Engineer: The starting design is a nanobody against small ribosomal subunit protein bS6 from Chloroflexota.

Target sequence: MKRAYEVVVVVRLDLDEATINNTIDQIRGWIEADGGEVQKIDRWGRRKLAYEIKKQREGYYVLYDSLIESRNLGELERNLNLNQNLLRYLVVRKDE

Starting nanobody: EVQLVESGGGLVQAGGSLRLSCVASGITVEYSALAWYRQPPGNERDWVATILFELKYYADSVKGRFTVSRDNAKNTLYLQMNSLEPEDTATYYCWDHWDKIWGQGTLVTVSS

Backbone model:
């Protein structure tokens, strides 16, 4: 059974626009390859971090409104964890 | 070092209201992904609410009754709980999604 999740990624700002765009597409692909559905991608762009990460005080925030089966979150999180272009990620539950 | 300290719990009658506070240090609440969880006696921790910037999400069981908010000047997260029911009895915890840090919890007991 799919549940609504917000997948939030914080992309490094020291990347060019093409690399940021490719990263955004890659993550959408990981969500959908695990049987999920991306309903909306919100590019919030540059926002401050709660603290410095990898000598950066800001990151490029992208939010994915997604439907994901909870058993598939582990694989998604593994892929996100290995992506060198991300400062942080999180998956938070949304209630309808 | 990141620390989260909850307060404001107590005994309240059904139908009443209570406001919980979570004072944070080592992070800036304004830019953090923070949540409230609760653990009813003898049960697992259940998600209650999440706040990230302007986004607020709630569990169905508390929608319309609970409101999450923050005061950036005080670096504090709040949970306003209205129309409390006995099933809201739990230890309430503040959670930092990114650092995976829990507070110590504050007990809320709702009596009939």
């Amino acid at each position: 059974m799919k549940r609504a999740y917000e997948v939030v990624v914080v992309v490094r700002l020291d990347l060019d626009e093409a690399t940021i765009n490719n990263t955004i597409d890659q993550i959408r692909g990981w969500i959908e390859a695990d049987g999920g559905e991306v309903q909306k991608i919100d590019r919030w762009g540059r926002r401050k971090l709660a603290y410095e990460i990898k000598k950066q005080r800001e990151g490029y925030y992208v939010l994915y409104d997604s439907l994901i089966e909870s058993r598939n979150l582990g694989e998604l999180e593994r892929n996100l964890n290995l992506n060198q272009n991300l400062l942080r990620y999180l998956v938070v539950r949304k209630d309808e | 070092e990141v620390q989260l300290v909850e307060s404001g719990g107590g005994l309240v009658q059904a139908g009443g209201s209570l406001r919980l506070s979570c004072v944070a240090s080592g992070i800036t609440v304004e830019y953090s992904a923070l949540a409230w969880y609760r653990q009813p006696p003898g049960n697992e921790r259940d998600w209650v609410a999440t706040i990230l910037f302007e986004l607020k999400y709630y569990a169905d069981s508390v929608k319309g009754r609970f409101t999450v908010s923050r005061d950036n000047a005080k670096n504090t997260l709040y949970l306003q709980m209205n129309s409390l029911e006995p099933e809201d009895t739990a230890t309430y915890y503040c959670w930092d999604h990114w650092d995976k840090i829990w507070g110590q919890g504050t007990l809320v007991t709702v009596s009939s």

How does it sit?

Analyst: All structures and outcomes here are computed predictions, with nothing measured in an assay. Numbering is sequential along each chain, not an antibody scheme. CDR1 lies along the target's K48 to Y51 stretch. CDR2 covers strand residues including V8, W44, R47 and Y61, while CDR3 meets Y51, R88, L90 and V92.

Engineer: With each replacement made in the nanobody, what does H97K do in CDR3?

Analyst: H97 rests on the target's V92. The replacement is predicted to strengthen binding, so this variant becomes the parent sequence. Lysine packs against L90 and hydrogen bonds to the target's E96 backbone, probably helped by its reach. The nanobody's W98 gains V8, though it loses a backbone hydrogen bond to R88.

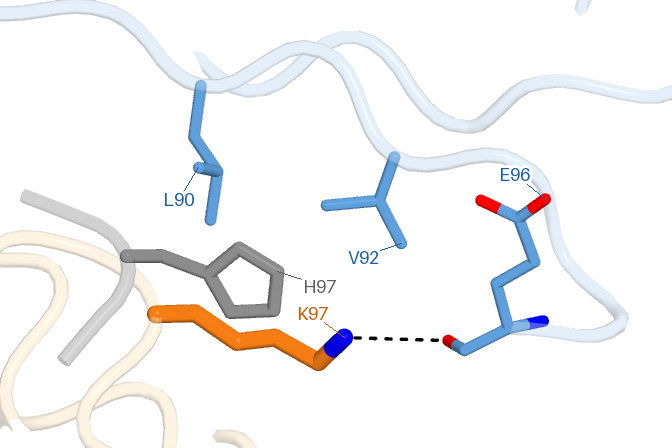
H97K is shown with the old side chain in gray, the new one in orange, and target residues L90, V92 and E96 in blue. Dashes in these pictures mark polar contacts in a single prediction; the discussion ignores those that don't recur across predictions.

Engineer: And I27V in CDR1?

Analyst: I27 leans on the target's Y51. Predicted binding stays about the same, and the parent sequence stands. Valine still reaches Y51, so the extra carbon seems dispensable.

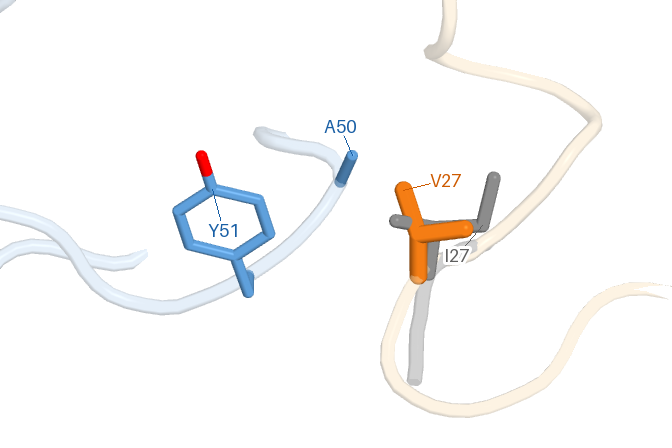
I27V is shown beside target A50 and Y51.

Engineer: What about F53Y in CDR2?

Analyst: F53 packs against the target's W44, R47 and Y61. Adding the hydroxyl is predicted to weaken binding. Tyrosine keeps those partners and hydrogen bonds to the K48 backbone, but the nanobody's T28 loses its backbone bond with A50, and W98 loses V8. Accommodating the hydroxyl may shift the other loops.

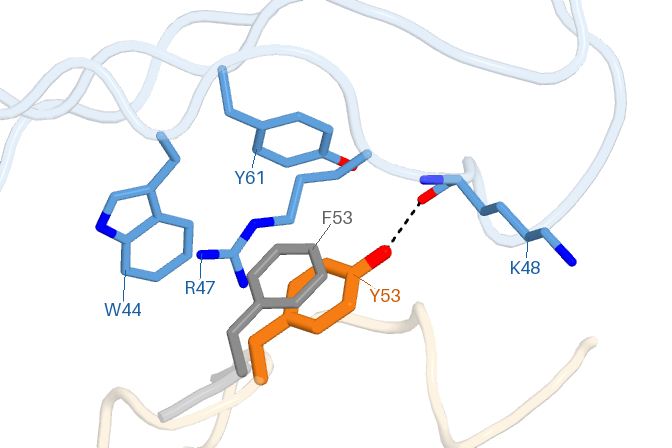
F53Y is shown with target W44, R47, K48 and Y61.

Engineer: How does W98F fare in CDR3?

Analyst: W98 spans the target's V8, R88, Y89 and L90. This variant is predicted to diminish binding sharply. Phenylalanine makes a backbone hydrogen bond to R88 and keeps the other packing except for V8, suggesting that the patch needs the broader indole ring.

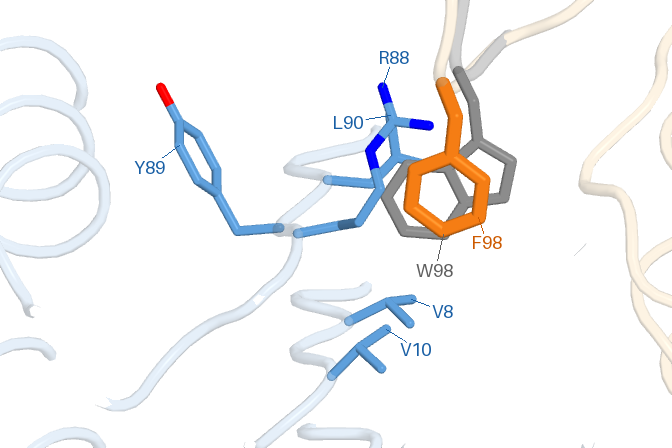
W98F is shown with target V8, V10, R88, Y89 and L90.

Engineer: Suppose Y31D and F53L come together.

Analyst: Y31, in CDR1, lies along the target's K48, L49 and A50, and F53 against W44, R47 and Y61. The pair is predicted to weaken binding. Aspartate only grazes the target, leucine keeps its partners and adds L63, and the bond between the nanobody's T28 and A50 disappears. Lost aromatic packing is a plausible cause, but neither replacement can be singled out.

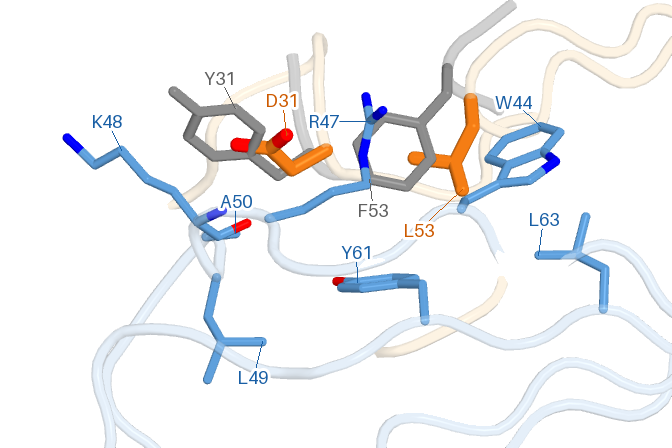
Y31D and F53L are shown with target W44, R47 to A50, Y61 and L63.

Engineer: What of E54V with D99T?

Analyst: E54, in CDR2, forms a salt bridge with the target's R47. D99, in CDR3, forms one with R88 and both packs against and hydrogen bonds to Y51. Together the replacements are predicted to weaken binding greatly, and no reliable placement emerges. Removing both acids from a site rich in basic residues may be responsible.

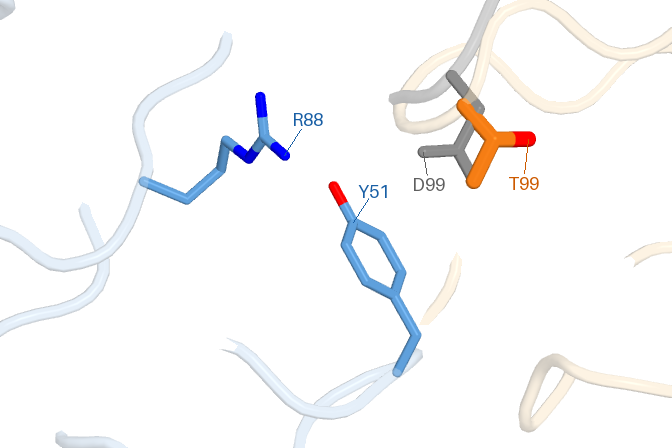
D99T is shown near target Y51 and R88.

Engineer: And D99Y alone?

Analyst: This changes the same aspartate that links the target's Y51 and R88. It is predicted to diminish binding severely, leaving the complex uncertain. Tyrosine, like threonine, cannot form the salt bridge, so a compact acid probably matters here.

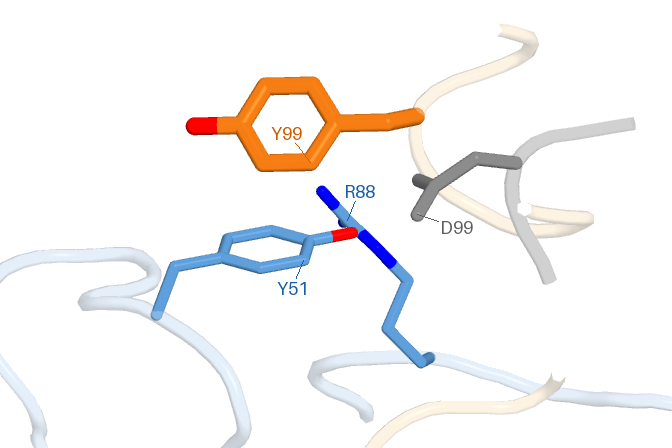
D99Y is shown near target Y51 and R88.

Engineer: What happens with A33L in CDR1?

Analyst: A33 only brushes the target's L90. Enlarging it is predicted to weaken binding substantially. Leucine packs on L90, but the nanobody's W98 loses packing with V8 and Y89, despite a new hydrogen bond to the Y89 backbone. Framework W47 also leaves the target's D95. The added bulk likely crowds the tryptophan in CDR3.

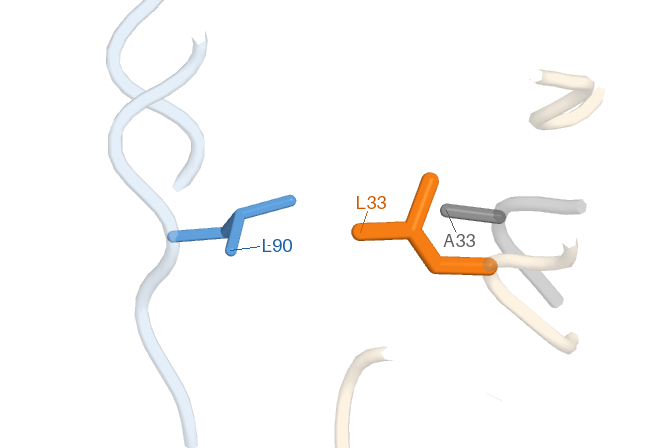
A33L is shown beside target L90.

Engineer: How about F53R?

Analyst: The phenyl ring sits among the target's W44, R47 and Y61. Arginine there is predicted to diminish binding drastically, and the nanobody finds no convincing position. A positive charge beside R47 may be repelled, as well as suiting the aromatic patch poorly.

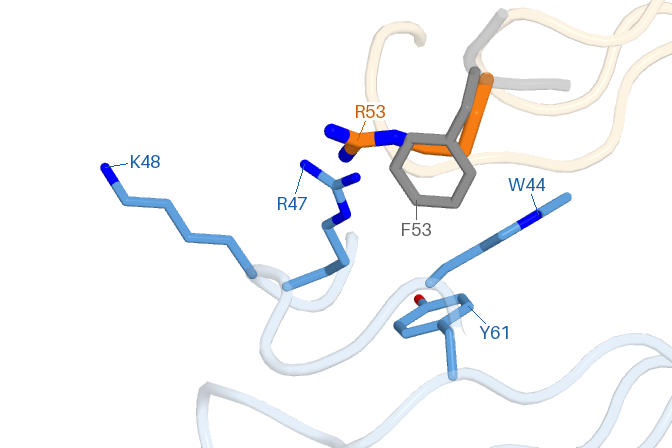
F53R is shown with target W44, R47, K48 and Y61.

Engineer: And Y31W combined with W98E?

Analyst: Y31 covers the target's K48 to A50, while W98 covers V8 and R88 to L90. The combination is predicted to weaken binding greatly, with no dependable model of the complex. Glutamate seems ill suited to the hydrophobic patch, though the effect of Y31W cannot be separated.

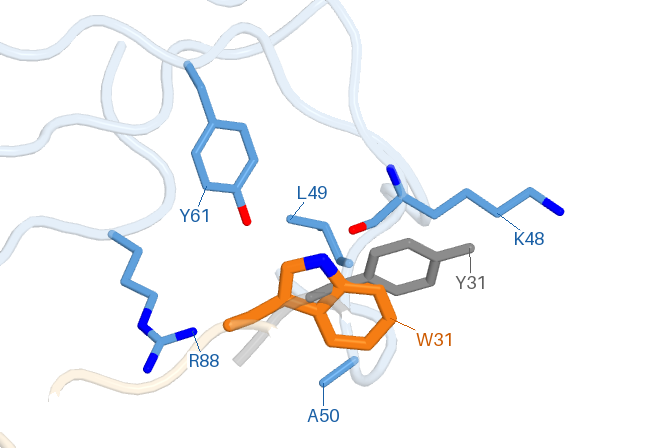
Y31W is shown with target K48, L49, A50, Y61 and R88.

Engineer: Where does Y57S in CDR2 lead?

Analyst: Y57 hydrogen bonds to the target's E6. Shortening it is predicted to diminish binding. Serine makes no lasting contact, presumably because it cannot reach E6, and the nanobody's W98 slips off V8.

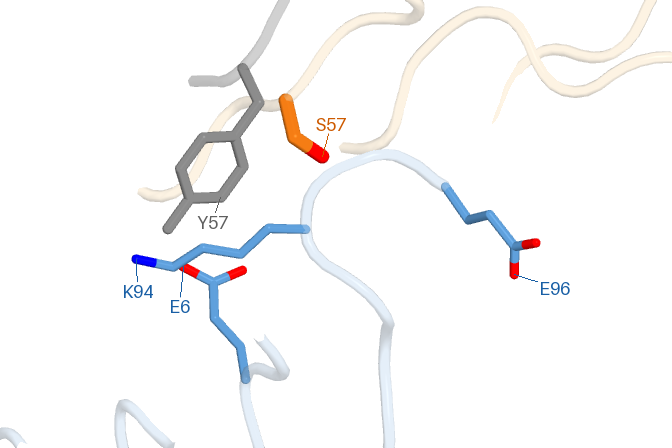
Y57S is shown with target E6, K94 and E96.

Engineer: What about F53E with E54H?

Analyst: F53 packs on the target's W44, R47 and Y61, and E54 pairs with R47. This variant is predicted to weaken binding. The new glutamate takes over the salt bridge and touches W44 but not Y61, while histidine rests on W44. Relocating the acid may not repay the lost ring, though the two effects are entangled.

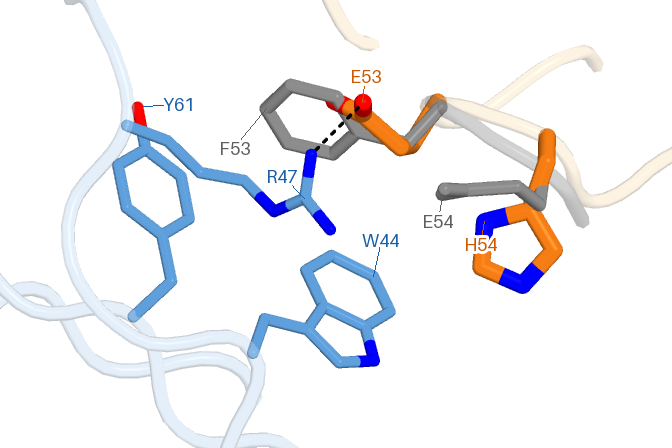
F53E and E54H are shown with target W44, R47 and Y61.

Engineer: And I27V with Y57R?

Analyst: I27 touches the target's Y51, and Y57 hydrogen bonds to E6. The pair is predicted to boost binding, and both replacements enter the parent sequence. Valine keeps Y51, while arginine forms a salt bridge with E6 despite the like charge of the target's K94 nearby. Since I27V alone makes little difference, the arginine probably supplies the gain.

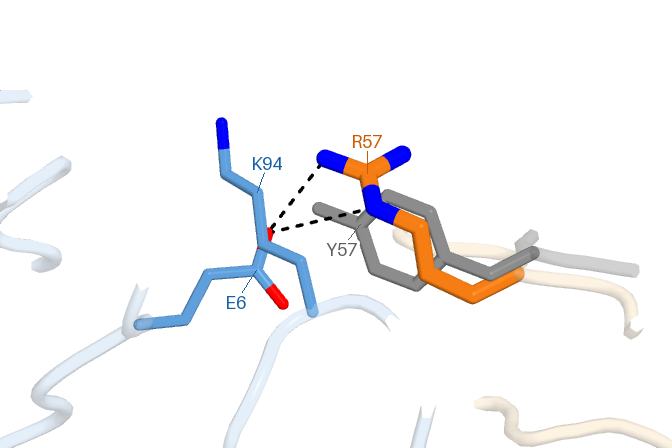
Y57R is shown with target E6 and K94.

Engineer: What does E54W do?

Analyst: E54 has its salt bridge with the target's R47. Binding is predicted to be essentially unchanged, so the glutamate stays. Tryptophan packs against W44 and R47, apparently compensating for the charge pair. That hints that D99T is the costlier partner of E54V, although valine is never examined alone.

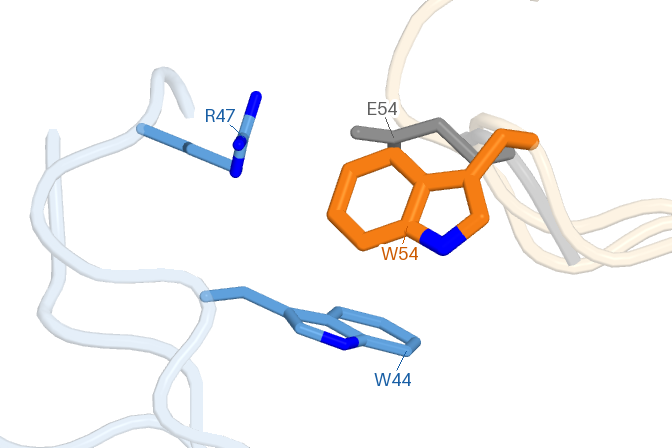
E54W is shown with target W44 and R47.

Engineer: How about L52F in CDR2?

Analyst: L52 contacts the target's V8 and W44. Phenylalanine is predicted to strengthen binding and joins the parent sequence. It keeps both partners and reaches Y61, likely filling this hydrophobic patch more completely.

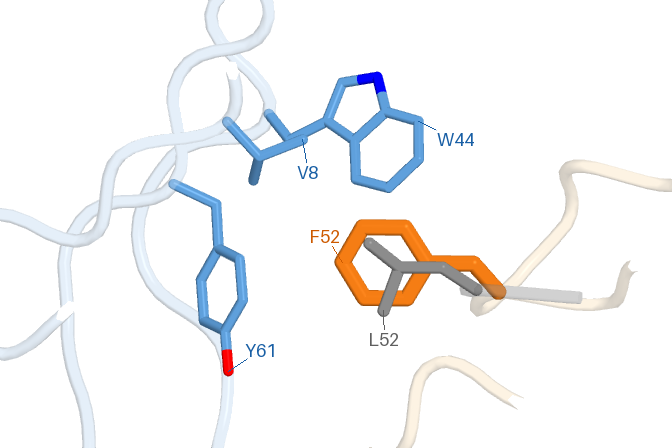
L52F is shown with target V8, W44 and Y61.

Engineer: And F52R?

Analyst: F52 lies against the target's V8, W44 and Y61. The replacement is predicted to diminish binding steeply. Arginine forms a salt bridge with E6 but abandons that packing. The nanobody's T50 and K97 also lose hydrogen bonds to the E96 backbone, and W98 loses V10. Hydrophobic coverage appears to outweigh a charge pair here.

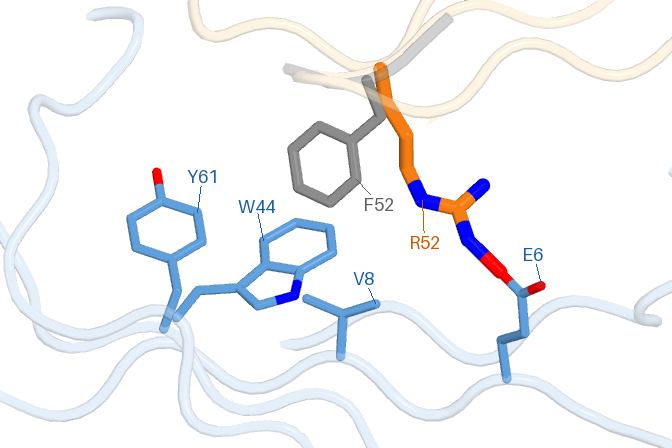
F52R is shown with target E6, V8, W44 and Y61.

Engineer: What about Y31F with F53L?

Analyst: Y31 still lines the target's K48 to A50, and F53 meets W44, R47 and Y61. These replacements are predicted to weaken binding heavily, with no trustworthy arrangement to inspect. F53L is shared with an earlier unfavorable pair, but position 31 changes in both, so the cause remains unresolved.

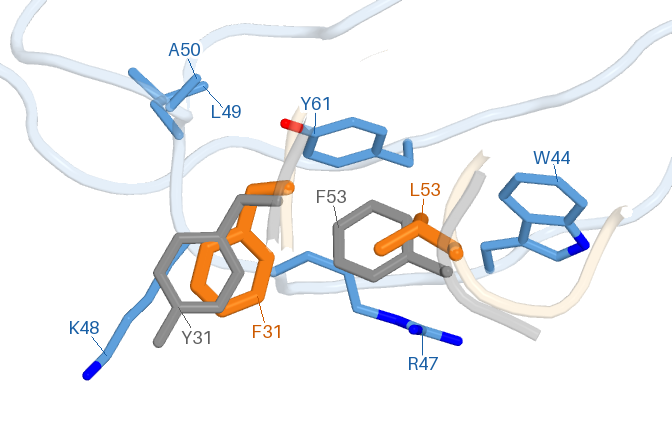
Y31F and F53L are shown with target W44, R47 to A50 and Y61.

Engineer: How does W98F behave in this parent sequence?

Analyst: W98 now covers the target's V10 as well as V8, R88, Y89 and L90. Once again, the smaller ring is predicted to diminish binding sharply. It makes the backbone hydrogen bond to R88 but misses both valines, and the nanobody's T50 loses its bond to E96. The indole's reach again looks important.

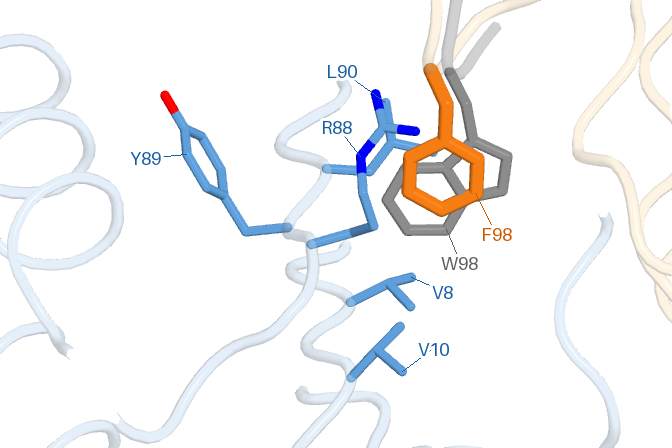
W98F is shown with target V8, V10, R88, Y89 and L90.

Engineer: Which design comes out best overall?

Analyst: The one carrying I27V, L52F, Y57R and H97K. It is predicted to bind far more strongly than the start, with a confidently modelled interface.

Final nanobody: EVQLVESGGGLVQAGGSLRLSCVASGVTVEYSALAWYRQPPGNERDWVATIFFELKRYADSVKGRFTVSRDNAKNTLYLQMNSLEPEDTATYYCWDKWDKIWGQGTLVTVSS

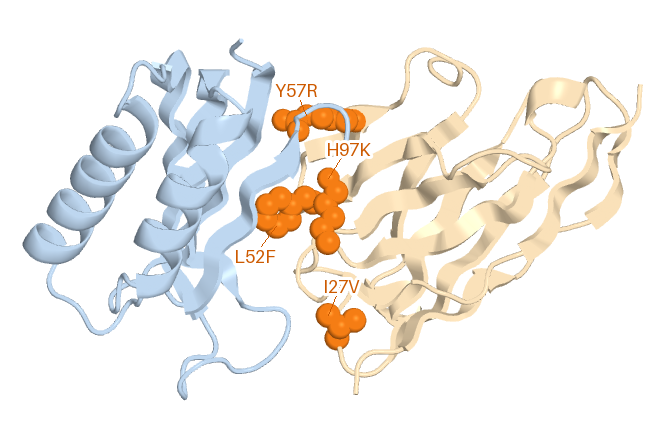
The whole final complex is shown with the target pale blue, the nanobody pale orange and the changed side chains as orange spheres.

Engineer: So what does this target want from a binder?

Analyst: The predictions favor aromatic coverage of its strands: tryptophan at nanobody position 98 over V8, V10 and R88 to L90, and phenylalanines at 52 and 53 against W44 and Y61. Around these, they favor D99 pairing with the target's R88, R57 pairing with E6, and K97 reaching the E96 backbone. Y31 along the target's loop is prudent to retain, though it never changes alone. Position 27 accepts isoleucine or valine, and 54 glutamate or tryptophan.

They disfavor bulk at 33, arginine at 52 or 53, tyrosine at 53, a short side chain at 57, a smaller ring at 98 and losing the acid at 99. In these models, a new hydrogen bond or salt bridge does not make up for disturbing the central packing.